Designing an antibody Fv against a Paenibacillus alvei transglycosylase

The target is a transglycosylase from Paenibacillus alvei, or possibly one domain of it: MNCTCNQCKHEFDIDVQSRVLFDDVEEMYFTCPKCSEHYRVTVSNTDIRKKIKQIQKATADGNVNRMKKLKKQVNKMVEDLKEEVKNHG

The starting binder is an antibody Fv with heavy and light variable domains: VH: EVKLVESGGGLVQPGGSLKLSCAASGITFSDYSMSWVRQTPEKRLEWVAYINKDGSEKYYPDTVKGRFTISRDNAKNSLYLQMSSLRSEDTAMYYCARPFSILGFFYGMDVWGAGTTVTVSS VL: DIQMTQSPSSLSASLGGKVTITCKASQDISKYLAWYQHKPGKGPRLLIQYADKLYPDIPSRFTGSGSGRDYSFSISNLEPEDIAIYYCLQHFFLWTFGGGTQLEIK

In silico complex, binder last:
Amino acid sequence: MNCTCNQCKHEFDIDVQSRVLFDDVEEMYFTCPKCSEHYRVTVSNTDIRKKIKQIQKATADGNVNRMKKLKKQVNKMVEDLKEEVKNHG
Amino acid sequence: EVKLVESGGGLVQPGGSLKLSCAASGITFSDYSMSWVRQTPEKRLEWVAYINKDGSEKYYPDTVKGRFTISRDNAKNSLYLQMSSLRSEDTAMYYCARPFSILGFFYGMDVWGAGTTVTVSS
Amino acid sequence: DIQMTQSPSSLSASLGGKVTITCKASQDISKYLAWYQHKPGKGPRLLIQYADKLYPDIPSRFTGSGSGRDYSFSISNLEPEDIAIYYCLQHFFLWTFGGGTQLEIK
């Protein structure tokens, strides 16, 4: 996927990377190759990653209603985790 | 420059088989998921196959499930579509395309080839 | 499966004008909707994804909006190069295209 850097306006194909922030919490992110500006895609913990596997199974099974419900749950869990990440010192 | 080139289209009889190829250049092919999309003579676009970067996940709509198989050879920067039990309604221009997908979420296809024509006719 | 109903199937407009195309999903797709331009002899071109996110190098005279089941796409300041078929695409549960809209410039 191609994007334009908000900071320096450089265009590039994103290269999504992962790192551990603390405990079981991981960040998926990419950086601008020109100015190194950091862009967070999402955060996850073990419970979120388990739900993502269930989304993949619902997709394979063609179960739209289950996939929709699981995506709503994951979105809520990610928002709650983002607040935890902010407060972690 | 990212470039996708399809080949292998042609004329085939109903019930026949055909294998399409897509050659990728200008990217690290093994880093990307891939898809096949077709345009029918009525100008409808239909997604027909998806494969993730290591080939561990493959998805198909019900219209082609069991008849079409997507595969890839990352060492050759190549994507394939094996079509079998072909029907007249499979007549279309077939495109390979690069989607973006992450953690079960799907996004648009931003790189497309120019297509290869498959005609299924007696 | 998620069905997409695109309207109109064809339209005609003057240079410098504005047109609007709509797509309605059979269920809530939470802004997971893209817009494509397709010209003969080429692959489709991604214009917009996630309802209103303009893809890089696409002119800002292309705009998208909507939520839930109802989505709109507009082209302002029409140019001769805009003659094409336009498609919406839901990307909430795999992919389903709308039926397409043929744009003519008179």
């Amino acid at each position: 996927m191609n994007c334009t850097c908000n900071q320096c306006k450089h265009e590039f194909d994103i290269d999504v990377q992962s790192r551990v922030l603390f405990d079981d919490v991981e960040e998926m992110y990419f950086t601008c190759p020109k100015c190194s500006e950091h862009y967070r895609v999402t955060v996850s913990n073990t419970d979120i990653r388990k739900k993502i596997k269930q989304i993949q199974k619902a997709t394979a099974d063609g179960n739209v209603n289950r996939m929709k419900k699981l995506k709503k749950q994951v979105n809520k869990m990610v928002e709650d985790l983002k607040e935890e990440v902010k407060n972690h010192g | 420059e990212v470039k996708l080139v399809e080949s292998g289209g042609g004329l085939v009889q109903p019930g026949g088989s055909l294998k399409l190829s897509c050659a990728a250049s200008g990217i690290t092919f093994s880093d990307y998921s891939m898809s096949w999309v077709r345009q029918t003579p009525e100008k409808r676009l239909e997604w027909v196959a998806y494969i993730n970067k290591d080939g561990s996940e493959k998805y198909y709509p019900d219209t082609v499930k069991g008849r079409f198989t997507i595969s890839r050879d990352n060492a050759k920067n190549s994507l394939y579509l094996q079509m079998s039990s072909l029907r007249s309604e499979d007549t279309a221009m077939y495109y390979c395309a690069r989607p973006f997908s992450i953690l079960g979420f799907f996004y648009g296809m931003d790189v497309w080839g120019a297509g290869t024509t498959v005609t299924v006719s007696s | 499966d998620i069905q997409m109903t695109q309207s109109p199937s064809s339209l005609s407009a003057s240079l410098g004008g504005k047109v609007t195309i709509t797509c309605k999903a059979s269920q809530d797709i939470s802004k997971y909707l893209a817009w494509y331009q397709h010209k003969p002899g080429k692959g489709p071109r991604l214009l917009i994804q996630y309802a209103d996110k303009l893809y890089p190098d696409i002119p800002s005279r292309f705009t998208g909006s909507g939520s839930g089941r109802d989505y709109s796409f507009s082209i302002s300041n029409l140019e001769p190069e805009d003659i094409a078929i336009y498609y919406c695409l839901q990307h909430f549960f795999l992919w389903t295209f709308g039926g397409g809209t043929q744009l003519e410039i008179k």

The site has a helical part, spanning target I52 to N75, and a part made of strands and loops that includes target M1, N2, D13 to V16, M28 and V41 to V43. Both mix hydrophobic and charged side chains. Binder residues are labelled heavy or light, and numbering is sequential along each chain rather than following an antibody scheme. All structures and outcomes here are computed, and none is confirmed by experiment.

The first candidate changes Y to L at light position 55, and is predicted to be roughly affinity-neutral. The tyrosine rests against target N2 and hydrogen bonds to its backbone, whereas leucine only grazes target M1 and N2. New contacts elsewhere, including a hydrogen bond from heavy Y32 to the backbone of target I14, may offset the loss. The starting design stays.

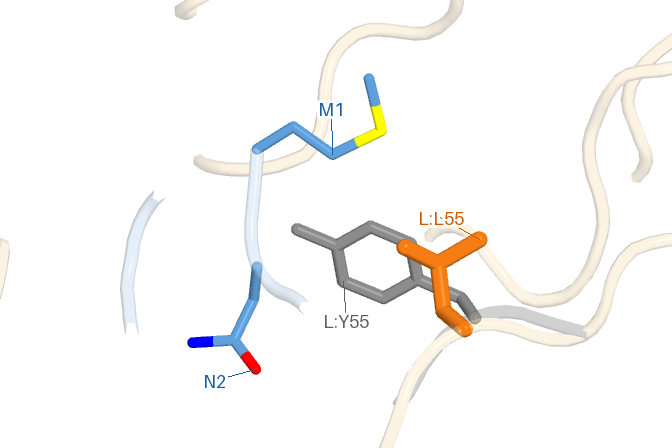
Y to L at light position 55, with the old side chain gray, the new one orange, and target M1 and N2 blue. Only one of the repeated predictions is pictured each time, with dashes for its possible hydrogen bonds; only those that persist from model to model count as bonds in the text.

For this binder, F to L at heavy position 105 is predicted to hinder binding severely. The phenylalanine, in CDR-H3, lies against target K71, and with leucine the complex has no reliable modelled arrangement. A broad ring may cover the lysine's hydrocarbon stem better than a branched side chain can. The phenylalanine is retained.

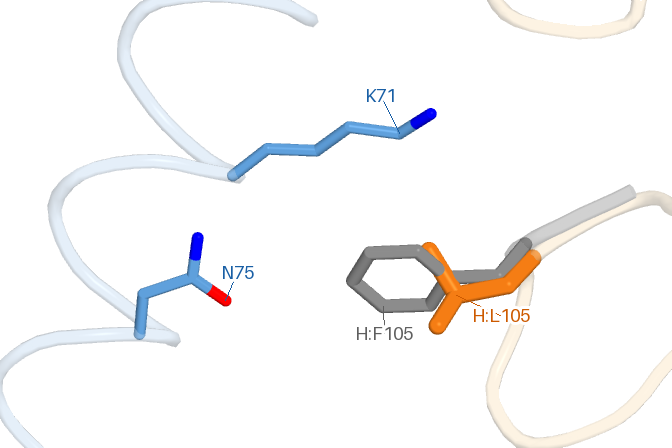
F to L at heavy position 105, with target K71 and N75.

Carrying L to F at light position 94, the binder is expected to hold the target far more weakly than the best design so far. This CDR-L3 leucine touches target T59, and the phenylalanine variant cannot be placed with confidence. The ring may be too bulky for the space, and the substitution is dropped.

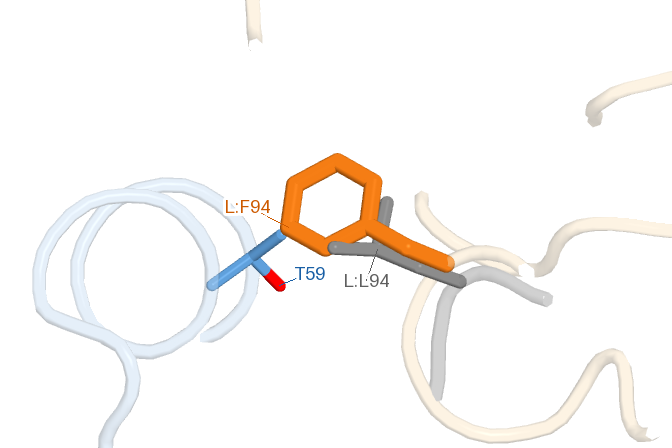
L to F at light position 94, with target T59.

Against the best design so far, the candidate with D to S at heavy position 31 wins on predicted affinity. The aspartate in CDR-H1 has no steady target contact, and serine only brushes target D15. The likely benefit is the removal of negative charge near an acidic surface. Next door, heavy Y32 gains hydrogen bonds to the backbone of target M1 and I14, while heavy I102 reaches target V41. The serine is carried forward.

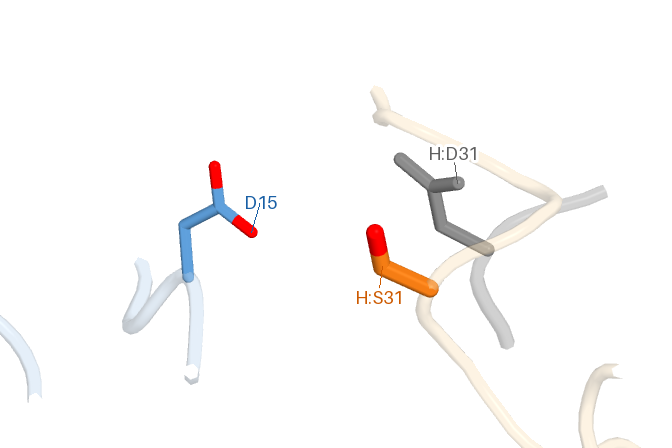
D to S at heavy position 31, with target D15.

Introduced together, Y to R at heavy position 59 and F to W at heavy position 105 greatly impair predicted binding. The CDR-H2 tyrosine covers target T59 and A60 and hydrogen bonds to the backbone of target Q56, but arginine scarcely reaches target T59. Tryptophan keeps the contact with target K71 and adds target I55, while heavy E57 loses its hold on target Q56. Losing the tyrosine's contacts is a plausible cause, though the two effects cannot be separated. Neither substitution is kept.

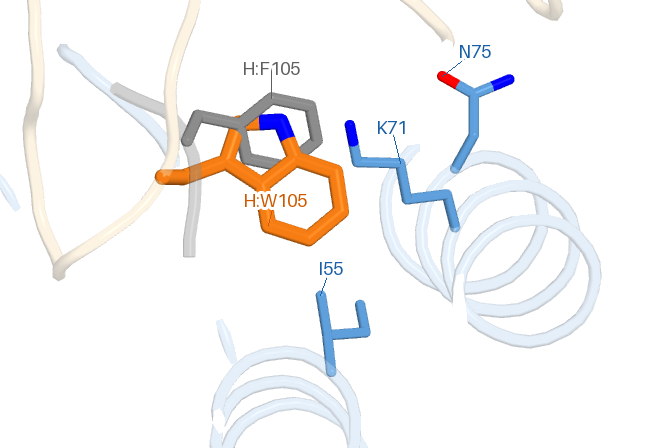
F to W at heavy position 105, with target I55, K71 and N75.

The next candidate, F to I at light position 92, is classed as affinity-enhancing in the prediction. In CDR-L3, isoleucine gives up the ring's contact with target M67 but stays against target K68, and the backbone hydrogen bond to target K71 survives. Heavy F105 now also meets target V74 and N75, and light I2 meets target V64, although some other contacts lapse. The smaller side chain may let neighbouring loops settle better on the helix. This becomes the best design so far.

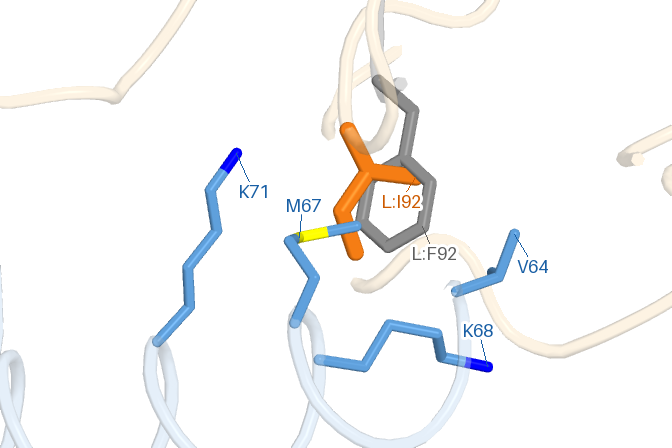
F to I at light position 92, with target V64, M67, K68 and K71.

For this binder, F to Y at heavy position 105 combined with Y to E at light position 55 hinders predicted binding. Heavy Y105 stays on target K71 and hydrogen bonds to target N75, but loses the close packing with target V74 and N75. Light E55 has no lasting contact where tyrosine touched target M1 and N2, and light I92 leaves target K68. Either reduced packing or the added charge could be responsible. Both substitutions are set aside.

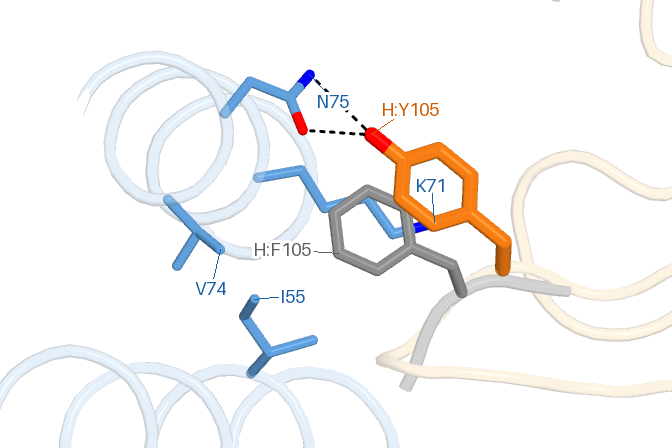
F to Y at heavy position 105, with target I55, K71, V74 and N75.

With Y to W at heavy position 32, the modelled interaction is about as strong as that of the best design so far. Tyrosine hydrogen bonds to target D13 and the backbone of target M1 and I14, whereas tryptophan leans on target M1 and I14 without those bonds. The larger ring's surface appears to compensate for the missing hydroxyl. With no clear gain, tyrosine stays.

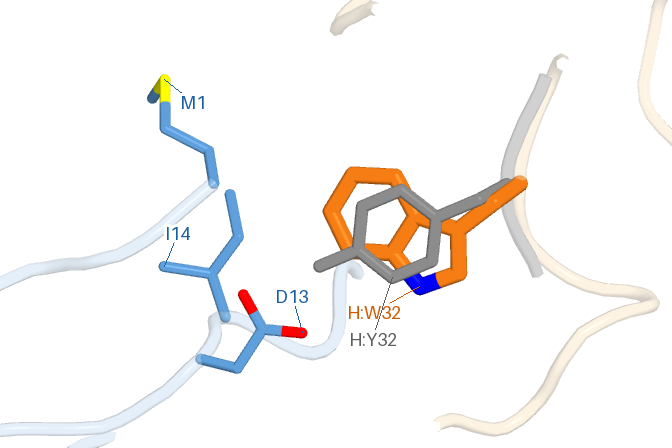
Y to W at heavy position 32, with target M1, D13 and I14.

Against the best design so far, L to G at heavy position 103 loses heavily on computed affinity. This CDR-H3 leucine sits against target M28 and I52, bridging the strand and helical parts of the site. The glycine variant yields no trustworthy pose, probably because it removes that hydrophobic bridge and loosens the loop. The leucine remains.

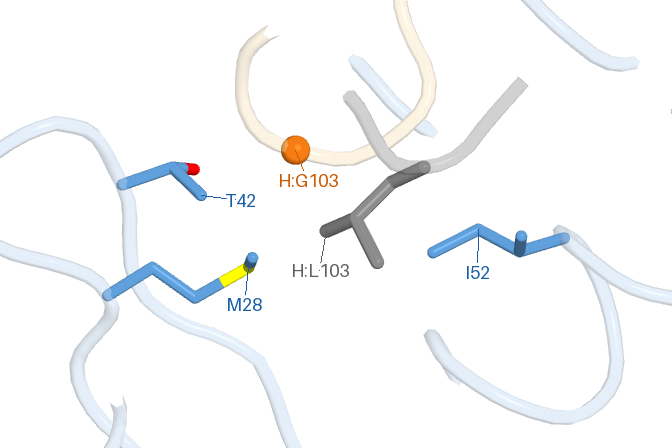
L to G at heavy position 103, overlaid on the earlier design's pose, with target M28, T42 and I52.

When introduced into this binder, G to E at heavy position 104 and Y to E at light position 32 improve predicted binding. Heavy G104 offers a backbone hydrogen bond to target K71, whereas the glutamate stretches along target I52, I55 and Q56 and hydrogen bonds to the last of these. In CDR-L1, a tyrosine that hardly meets target N75 gives way to a glutamate forming a salt bridge with target K71. Both acids seem suited to the lysine-rich helices, but neither is tested alone. Both are carried forward.

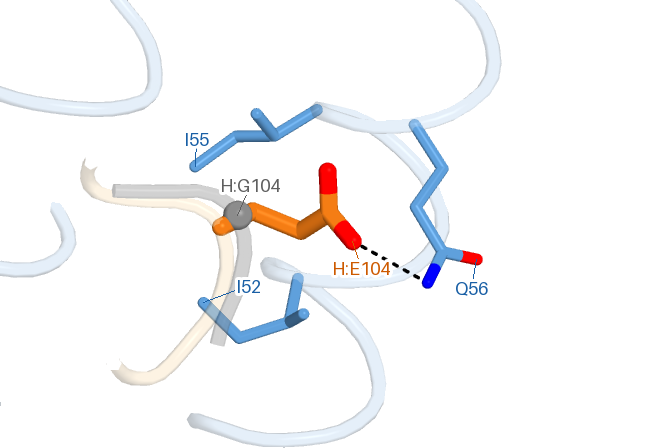
G to E at heavy position 104, with target I52, I55 and Q56.

The candidate pairing E to L at heavy position 57 with Y to Q at light position 55 is predicted to be affinity-enhancing. Heavy L57 lies against target Q56, as the glutamate does. Light Q55 gives up the tyrosine's contacts with target M1 and N2, and heavy T28 picks up target D15. These contacts do not readily explain the gain, although they agree with the earlier sign that light Y55 is dispensable. Both substitutions are kept.

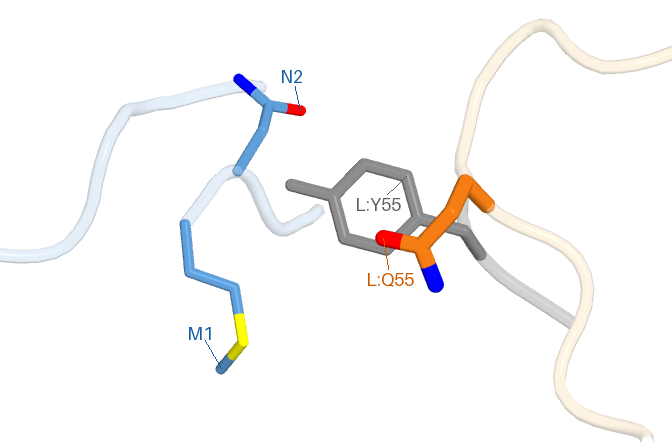
Y to Q at light position 55, with target M1 and N2.

For this binder, I to E at heavy position 102 together with F to Q at light position 93 is expected to hinder binding sharply. The isoleucine occupies a hydrophobic patch of target V16, M28 and V41, where glutamate finds no stable contact. The phenylalanine spans target T59, G62, V64 and M67, of which glutamine retains only G62. Each substitution puts a polar group at a largely nonpolar surface, so either could account for the loss. Neither is adopted.

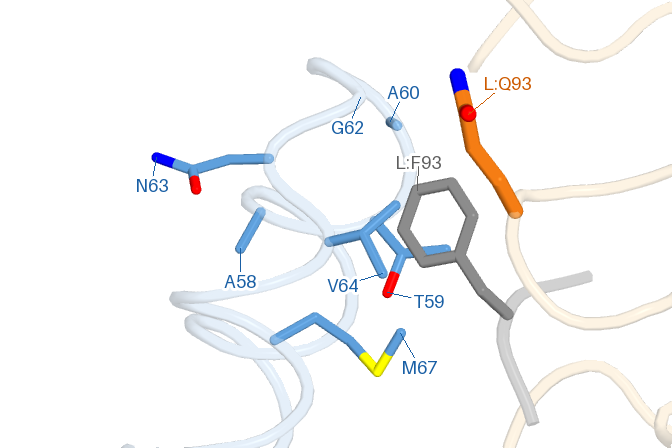
F to Q at light position 93, with target residues including T59, G62, V64 and M67.

Carrying Y to S at heavy position 59 and F to I at light position 93, the binder forms a far weaker predicted interaction than the best design so far. Serine only skims target A60, where tyrosine covers target T59 and A60. Isoleucine holds target V64 and M67 but loses target T59 and G62. Both rings thus leave the surface around target T59, which suggests that broad coverage matters there, without showing which ring matters more. Both aromatic residues stay.

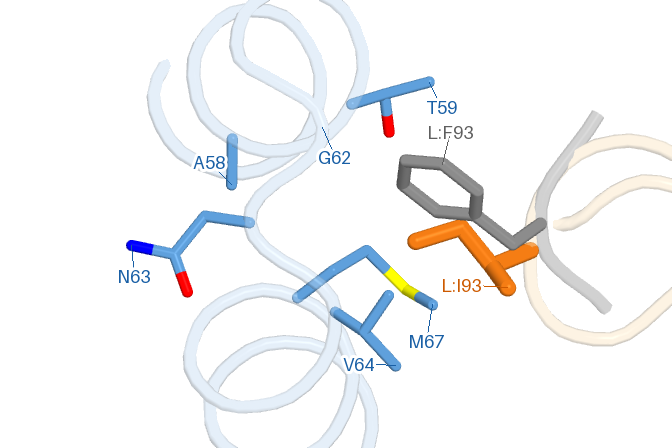
F to I at light position 93, with target residues including T59, G62, V64 and M67.

Against the best design so far, S to D at heavy position 31 loses on predicted affinity. Serine by now hydrogen bonds to target D15, and restoring aspartate puts two negative charges close together. Heavy T28 also loses target D15, and heavy Y32 loses its bond to the backbone of target M1. This reversal supports the earlier inference of charge repulsion, and serine is retained.

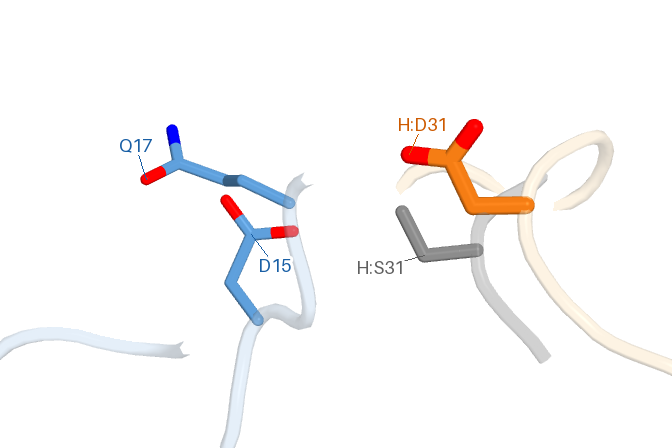
S to D at heavy position 31, with target D15 and Q17.

Introduced together, S to R at heavy position 31 and R to K at heavy position 98 severely impair modelled binding. Beforehand, heavy S31 hydrogen bonds to target D15 and heavy R98 forms a salt bridge with target D13. The variant has no dependable pose, so its contacts cannot be read. Although both new residues complement the target's acids in charge, arginine may crowd heavy position 31, or lysine may lack the reach and geometry needed at heavy position 98. The pair is discarded.

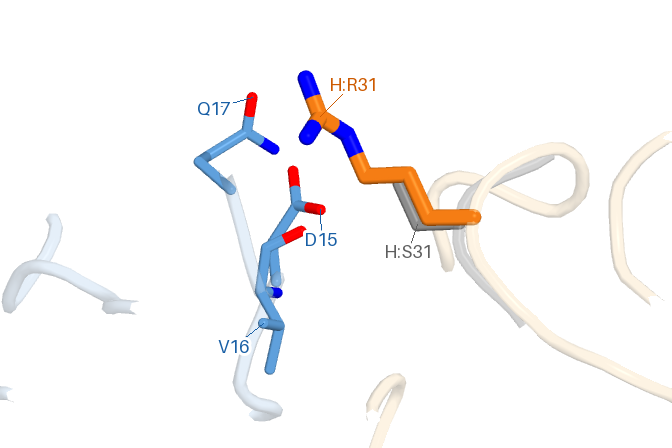
S to R at heavy position 31, overlaid on the earlier design's pose, with target D15, V16 and Q17.

The best design overall carries heavy S31, L57 and E104 with light E32, Q55 and I92. It is predicted to bind far better than the starting design, through a confidently modelled interface.

Its sequence is: VH: EVKLVESGGGLVQPGGSLKLSCAASGITFSSYSMSWVRQTPEKRLEWVAYINKDGSLKYYPDTVKGRFTISRDNAKNSLYLQMSSLRSEDTAMYYCARPFSILEFFYGMDVWGAGTTVTVSS VL: DIQMTQSPSSLSASLGGKVTITCKASQDISKELAWYQHKPGKGPRLLIQYADKLQPDIPSRFTGSGSGRDYSFSISNLEPEDIAIYYCLQHIFLWTFGGGTQLEIK

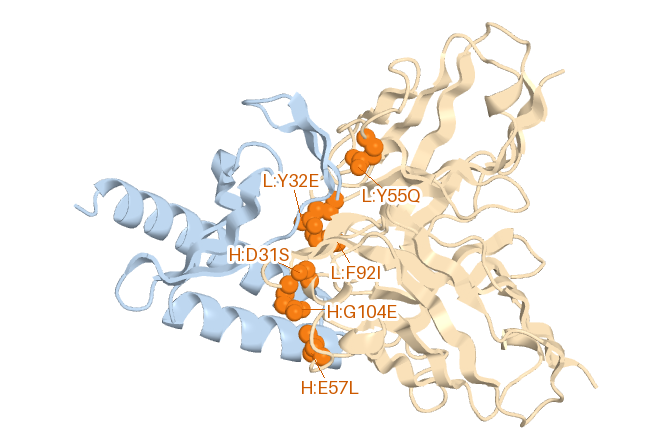
The whole final complex, with the target pale blue, the binder pale orange and the side chains that differ from the start as orange spheres.

Against this target, the predictions favor a hydrophobic CDR-H3, with heavy I102 on target V16, M28 and V41, heavy L103 on target M28, T42 and I52, and heavy F105 on target K71, V74 and N75. Around target T59 they favor the rings of heavy Y59 and light F93, with leucine at light position 94. Single substitutions support heavy L103, heavy F105 and light L94, while the case for the others rests on paired changes. At light position 92, beside target K68, isoleucine is preferred to phenylalanine.

Near the acidic target D13 and D15, the favored arrangement is a small, neutral serine at heavy position 31, tyrosine or tryptophan at heavy position 32 and, on paired evidence, arginine at heavy position 98. Toward the helices, glutamates at heavy position 104 and light position 32 are favored jointly, although the latter's salt bridge is not among the final contacts. Heavy L57 and light Q55 are likewise favored as a pair, and light position 55 needs no ring.

The predictions argue against placing an acid beside target D15, enlarging light L94 to phenylalanine, and shrinking the central hydrophobic side chains or making them polar. They also suggest that complementary charge alone is not enough to make a side chain fit.